A binder for this site on 6,7-dimethyl-8-ribityllumazine synthase, from the Patescibacteria group, faces a mixed chemical problem. The surface is largely helical, with hydrophobic side chains scattered among acids, amides and lysines. Covering the former sheds water profitably, while covering the latter is costly unless they receive new partners.

Target sequence: MNEDFLKTKIAIVQALYNEELTENLTLKCVAGLISYGLKKKQIAIFKVPGALEVPLFCQHLAKKKKYDALIALGVVIKGETHHFEVVTSESARGCMNVSLAYHIPIIYEIIPAYTLKTAQARAGQNNHNKGIEAARAALFMISALRS

Starting minibinder, 67 residues: DRLEFTEEAVKELKELLKRFRRQRKRYFKNNKDLSPSERKDVEKWFDRNERELKEILREVEERLRQQ

Predicted structure:
Amino acid sequence: MNEDFLKTKIAIVQALYNEELTENLTLKCVAGLISYGLKKKQIAIFKVPGALEVPLFCQHLAKKKKYDALIALGVVIKGETHHFEVVTSESARGCMNVSLAYHIPIIYEIIPAYTLKTAQARAGQNNHNKGIEAARAALFMISALRS
Amino acid sequence: DRLEFTEEAVKELKELLKRFRRQRKRYFKNNKDLSPSERKDVEKWFDRNERELKEILREVEERLRQQ
């Protein structure tokens, strides 16, 4: 499996809203990719203001035809915005549309939460693995699409 | 070559763990208004994440030693 990833390039698109949480997701995702045999230079990290900016930036990266997969990481907190449902649904739909249009896996892990403190306390067990799970899913799809 | 590849991975994972600890410290510096119960829950969350990064590092270190 490591031989299959020697030339693999992956881009992480990190939404900066709630950066203290999203940086943790990114660090765990990078650690996961390294544990599967990728070198740091195979992993690019791009930062955008929030979840609504993720689909456009993913399209930008997909058009370059440089990356084998994209990983979208972020946290959206309902208690902080009236447009929570729009942000979560349109961000996910936009990434799906880009993925299908450009035939590139986009692993979507922008995590919805009701409050910052509740997200950390109650979803922490699930959230602590999301960066690593995203790394695994990206590599799985890269391998699957090679066949 | 695989041995050199995993040694670089160990180096990068150690740097990631250092960055995590700095971010953890910054979080509590910037969020001093947490209640005692909220602080305890956040501390458990950071402890769990740090433990899992250490486990990843340990696993990669074991692979390096076995090669």

All structures and binding outcomes here are predictions from modeled interfaces, not measurements. Each mutant is built on and compared with the parent, the best design so far. The starting design has no reliable modeled placement on the target.

## Mutant 1: F20L

Honestly, F20L looks like an improvement in the prediction. The binder now docks, with Leu20 of its first helix against target Asn24 and Leu27. A smaller, branched side chain may fit here more easily than a ring. This mutant becomes the parent.

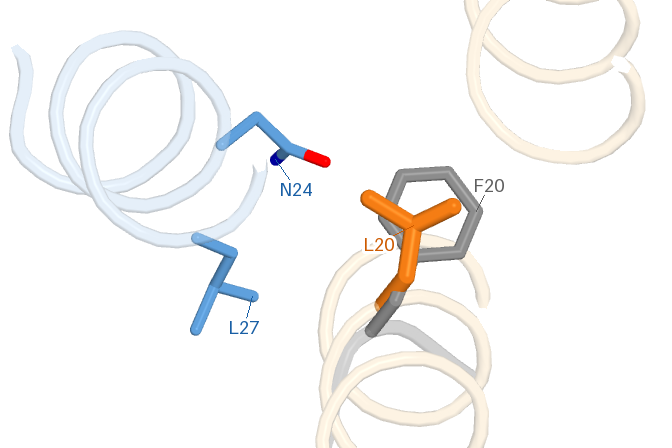
F20L beside target Asn24 and Leu27, with the old side chain gray, the new one orange and target residues blue. These views use one predicted model apiece and draw its polar contacts as dashes; only those that persist from model to model count as bonds in the text.

## Mutant 2: E12Q+L16F

Our calculations indicate that E12Q+L16F strongly disfavors complex formation. In the parent's first helix, Glu12 pairs with target Lys40, and Leu16 rests on target Val30 and Ala31. The mutant has no dependable pose, for which the lost charge or the added bulk could be responsible.

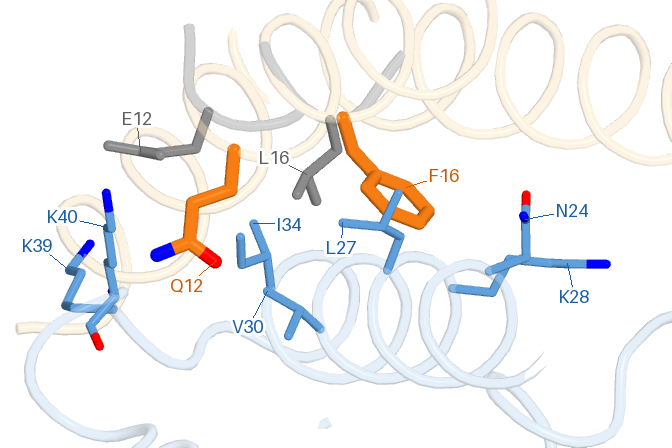
E12Q+L16F laid onto the parent's pose, near target Val30, Ile34 and Lys40.

## Mutant 3: F5R+Q23V

Relative to the parent, F5R+Q23V makes the predicted interaction much stronger. Binder position 5 moves from target Ser35 to Leu6 and Lys39, while Val23 adds target Glu20 to the Glu23 contact that glutamine made. Binder Glu8 also reaches target Lys39 and Arg26 pairs with target Glu20, though two contacts with target His128 disappear. The first helix seems better seated, but neither edit can claim sole credit. Both are carried forward.

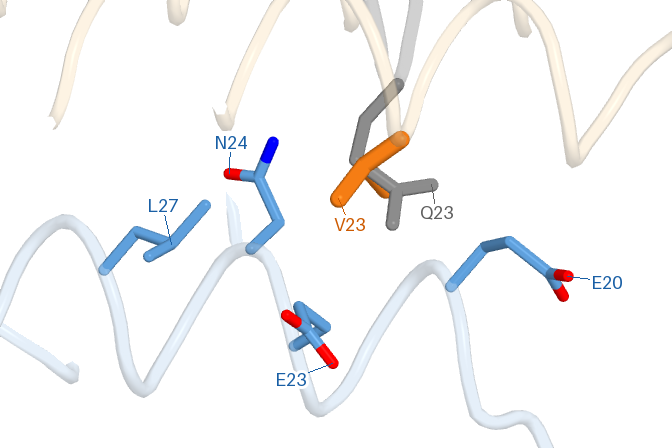
Q23V among target Glu20, Glu23, Asn24 and Leu27.

## Mutant 4: R26K+Y27H

The R26K+Y27H mutant looks like a step backward in the model. Binder Arg26 bridges target Glu20 and Glu23, whereas Lys26 only grazes Glu20. His27 lies against target Glu20 much as tyrosine does. Arginine's broad guanidinium may be better at spanning two acids, although the ring change could also contribute.

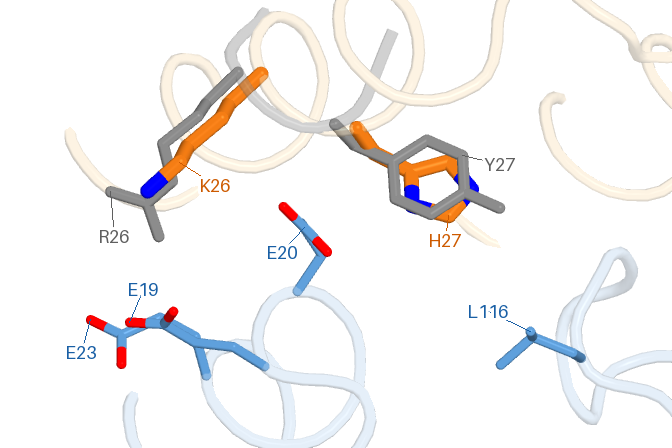
R26K+Y27H near target Glu20 and Glu23.

## Mutant 5: W45F

Our calculations indicate that W45F disfavors complex formation. Trp45, in the binder's second helix, covers target Leu21, Asn24 and Gln120 and hydrogen-bonds to the Gln120 backbone. Phenylalanine keeps the packing and adds target Ala123, but lacks the indole NH. That missing bond plausibly explains the cost in this parent.

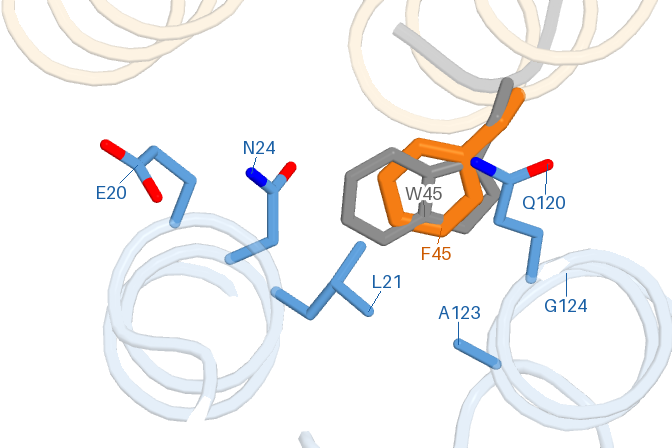
W45F beside target Leu21, Asn24, Gln120 and Ala123.

## Mutant 6: I56F

Relative to the parent, I56F makes the predicted interaction much weaker. Binder Ile56 makes a hydrophobic contact with target Ile132, and with phenylalanine no reliable pose remains. Both side chains are nonpolar, so shape is the likely difficulty.

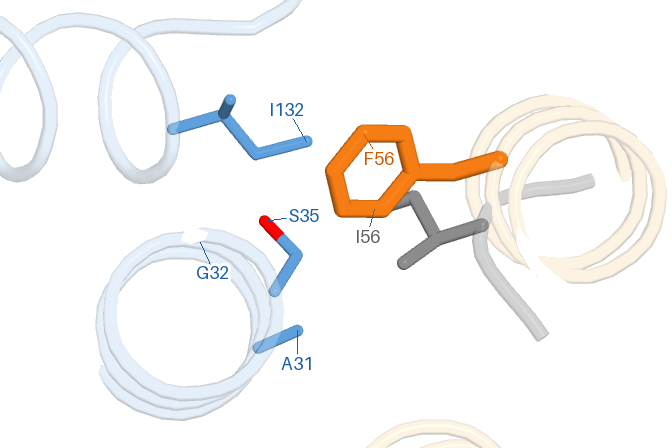
I56F near target Ala31, Ser35 and Ile132.

## Mutant 7: L13V+V23A+I56V

L13V+V23A+I56V looks like a setback in the prediction. Binder position 13 gives up target Ala31 and only brushes Ile34, Ala23 scarcely reaches the target's two acids, and Val56 trades target Ile132 for Ala31. The binder's Arg26 salt bridge to target Glu20 and its contacts with target Lys39 and Lys40 also lapse. Trimming three side chains probably leaves the interface underfilled.

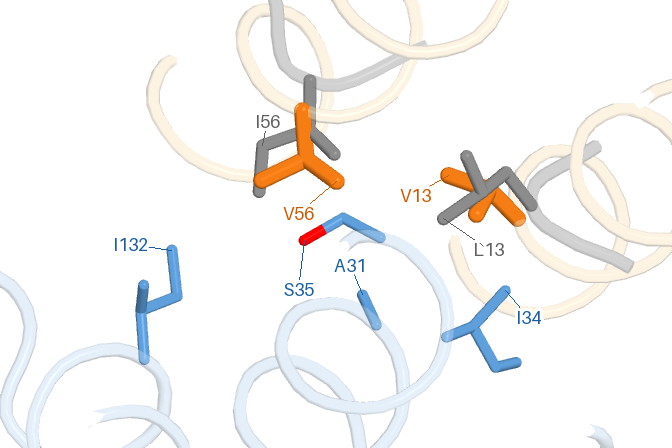
L13V and I56V near target Ala31, Ile34 and Ile132.

## Mutant 8: N49L

By our calculations, N49L strongly disfavors the complex. Binder Asn49 hydrogen-bonds to target Asn24, Lys28 and Asn129, and the leucine mutant fails to dock convincingly. Leucine is similar in size but would leave those polar groups covered and unpartnered.

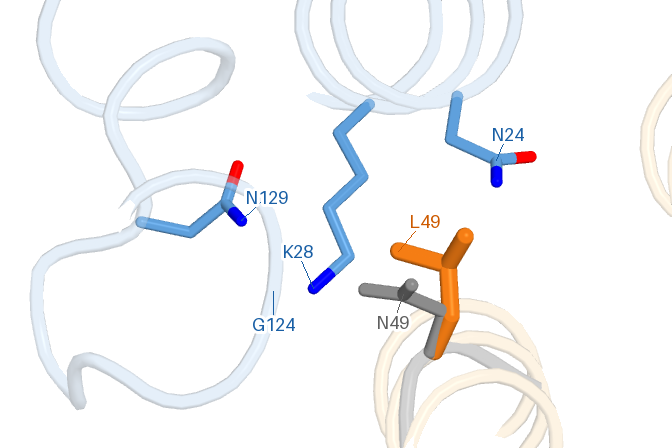
N49L among target Asn24, Lys28 and Asn129.

## Mutant 9: Y27I+I56M

Against the parent, Y27I+I56M gives much weaker predicted binding. The edits replace the ring lying on target Glu20 and the branched side chain lying on target Ile132, and the pose becomes unreliable. Either could be responsible, though this again fits a shape preference at binder position 56.

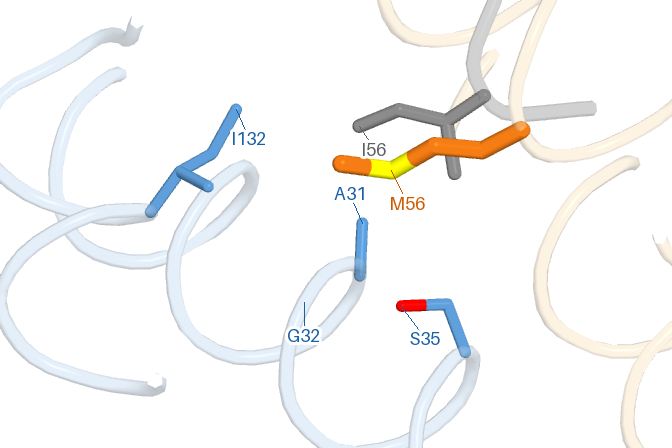
I56M near target Ala31, Ser35 and Ile132.

## Mutant 10: L20Q+R48Y

Honestly, L20Q+R48Y looks like a wash in the model. Binder Gln20 only skims target Asn24 and Leu27, Tyr48 loses arginine's hydrogen bond to the target Gly124 backbone, and Trp45 loses its backbone bond too. Meanwhile binder Glu12 pairs with target Lys40 and Val42 meets target Leu116, perhaps compensating. The parent stays.

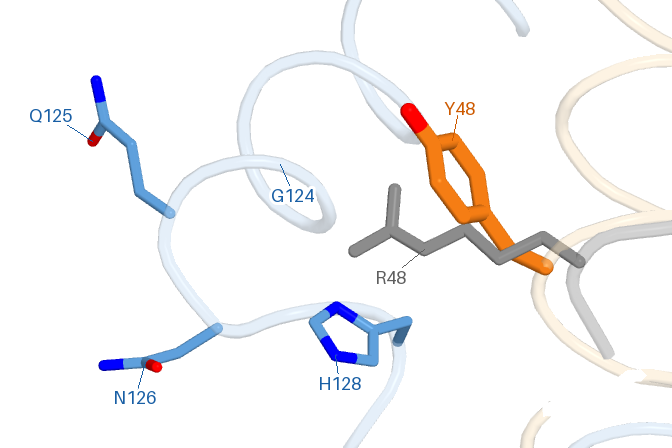
R48Y beside target Gly124 and His128.

## Mutant 11: V42A+E52R

Our calculations indicate that V42A+E52R strongly disfavors complex formation, leaving no trustworthy pose. Binder Val42 has only a marginal contact with target Gln120, but Glu52 forms a salt bridge with target Lys28. The charge reversal is therefore the likelier culprit, although this pair cannot establish it.

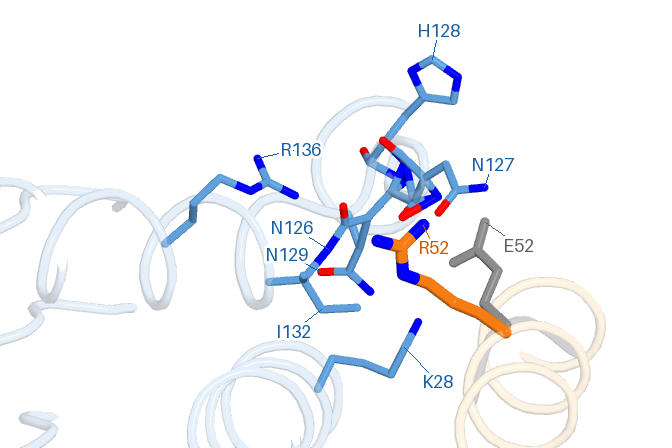
E52R laid onto the parent's pose, near target Lys28, His128 and Arg136.

## Mutant 12: V23K+N49D+V60I

Relative to the parent, V23K+N49D+V60I weakens the predicted interaction. Binder Lys23 adds hydrogen bonds to target Asn24 and the Glu20 backbone, and Ile60 stays on target Ser35. Asp49 keeps target Asn24 and forms a salt bridge with Lys28, but loses Asn129. Elsewhere, binder Arg26 and Asn30 lose their bonds to target Glu20, and Trp45 its bond to target Gln120. The new bonds apparently fail to repay the old.

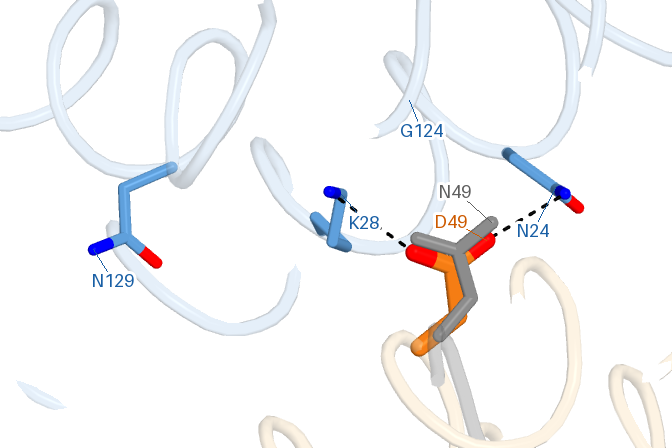
N49D among target Asn24, Lys28 and Asn129.

## Mutant 13: L20F

The L20F mutant looks like a large step backward in the prediction. Restoring the binder's original phenylalanine reduces firm packing on target Asn24 and Leu27 to a glancing touch. A larger side chain need not make more contact, and this ring probably cannot settle where leucine does.

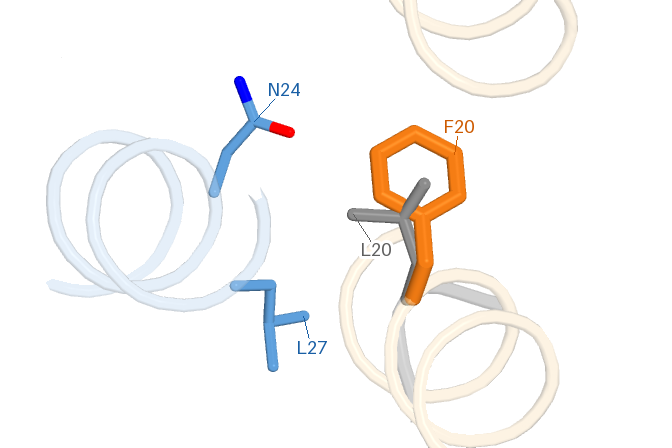
L20F beside target Asn24 and Leu27.

## Mutant 14: E52K

In our calculations, E52K strongly disfavors the complex. The binder's salt bridge to target Lys28 is removed and no credible pose is found. This time the reversal stands alone, supporting the inference that a positive charge here is repelled.

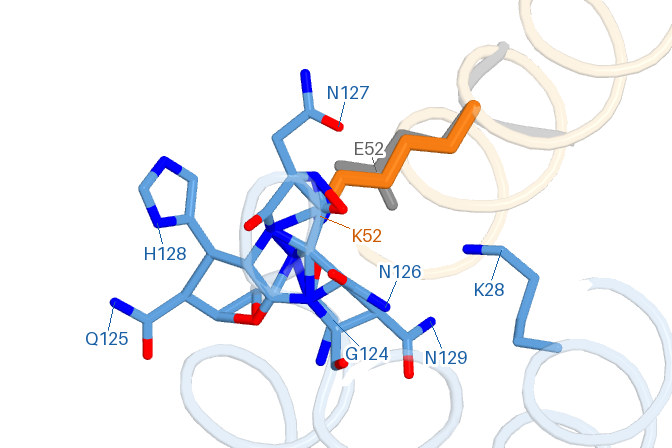
E52K laid onto the parent's pose, near target Lys28, His128 and Asn129.

## Mutant 15: R5E+A9S+E12V

Compared with the parent, R5E+A9S+E12V makes predicted binding much weaker. Binder Glu5 keeps target Lys39 but loses Leu6, Ser9 remains marginal at target Ile34, and position 12 shifts from target Lys40 to Ile34. Binder Glu8 leaves target Lys39 and Trp45 leaves target Gln120, while Glu38 gains target Lys117. Such distant changes suggest the whole binder shifts, so an acid beside a lysine is no guarantee of a gain.

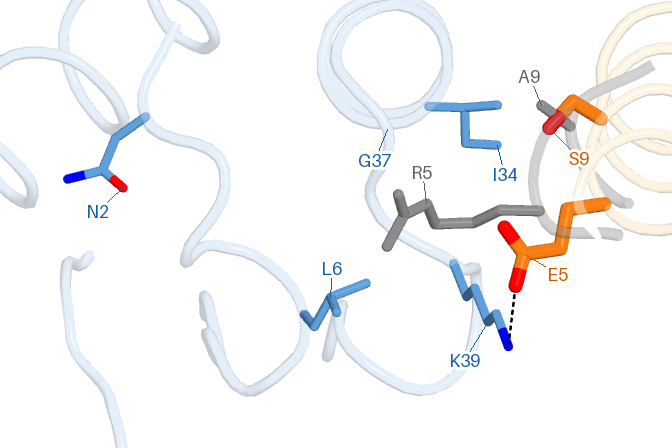
R5E and A9S near target Leu6, Ile34 and Lys39.

## Mutant 16: N49E

Honestly, N49E looks like a gain in the model. Binder Glu49 keeps hydrogen bonds to target Asn24 and Asn129 and adds a salt bridge with Lys28. Being one methylene longer than aspartate, glutamate may supply the charge while still reaching both amides. This mutant becomes the parent.

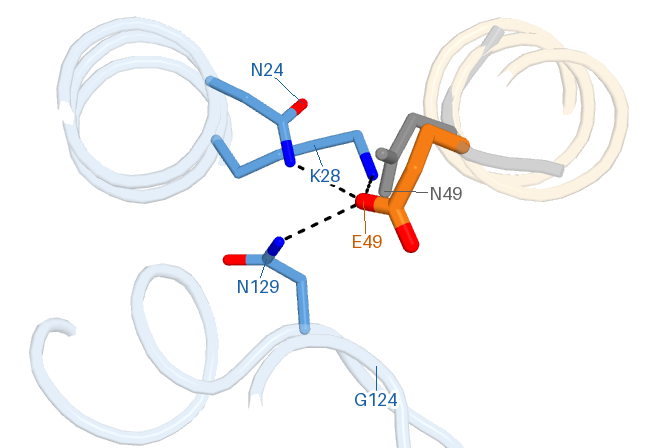
N49E among target Asn24, Lys28 and Asn129.

## Mutant 17: E8Q+R26H+V60Y

Our calculations indicate that E8Q+R26H+V60Y strongly disfavors complex formation, and docking becomes unreliable. Binder Glu8 pairs with target Lys39 and Arg26 with target Glu20 and Glu23, and both replacements are largely uncharged. Tyr60 also puts a large ring where valine meets target Ser35. The three effects cannot be separated.

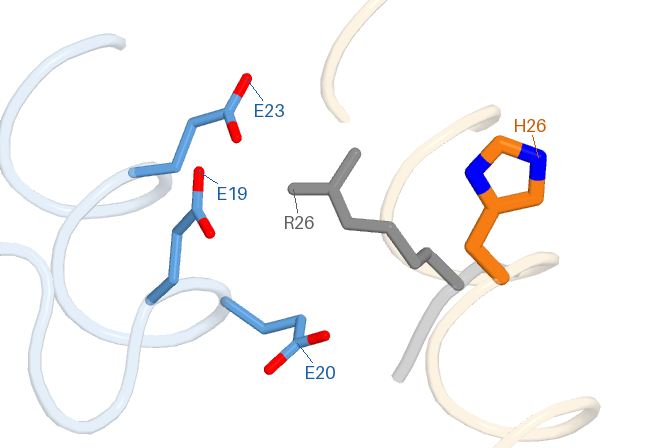
R26H laid onto the parent's pose, near target Glu20 and Glu23.

## Mutant 18: L16V+V42S+W45F

Relative to the parent, L16V+V42S+W45F makes the predicted interaction stronger. Binder position 16 moves from target Val30 and Ala31 to Leu27, and Ser42 turns a faint contact with target Gln120 into a hydrogen bond. Phe45 keeps target Leu21 and exchanges Asn24 for Gln120 and Ala123. Binder Asp41 gains target Lys117, though Arg19 approaches the like-charged target Lys40.

W45F alone was unfavorable earlier, but in this parent Trp45 already lacks its backbone hydrogen bond, so there may be less to lose. All three edits are kept, with the credit undivided.

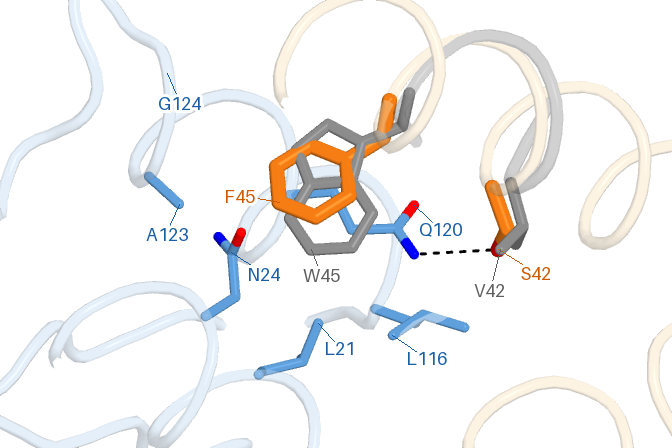
V42S and W45F near target Leu21, Gln120 and Ala123.

## The resulting design

Mutant 18 is the best design overall, with a confidently modeled interface and far better predicted binding than the start. It carries F5R+L16V+F20L+Q23V+V42S+W45F+N49E.

Final sequence: DRLERTEEAVKELKEVLKRLRRVRKRYFKNNKDLSPSERKDSEKFFDREERELKEILREVEERLRQQ

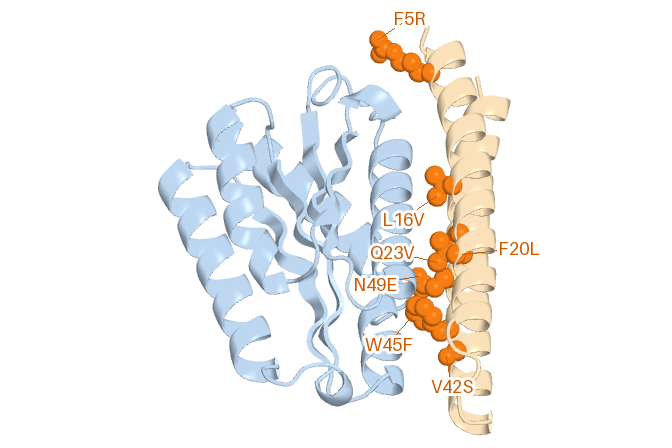
The final complex, with the target pale blue, the binder pale orange and side chains that differ from the start as orange spheres.

## What this target wants

The predictions favor acids around target Lys28: glutamate at binder position 52, and another at 49, where it also reaches target Asn24 and Asn129. They favor leucine at 20 and isoleucine at 56, the latter against target Ile132. An aromatic ring at 45 covers target Leu21, with tryptophan preferred in one background and phenylalanine accepted alongside Val16 and Ser42.

Evidence from combined edits also favors keeping binder Arg26 opposite target Glu20 and Glu23, with Val23 and Tyr27 nearby. It likewise supports Arg5, Glu8 and Glu12 along the target's Leu6, Lys39 and Lys40, and Leu13 on target Ala31 and Ile34.

The models argue against phenylalanine at 20 or 56, leucine at 49, a positive charge at 52, and shrinking several packing side chains at once.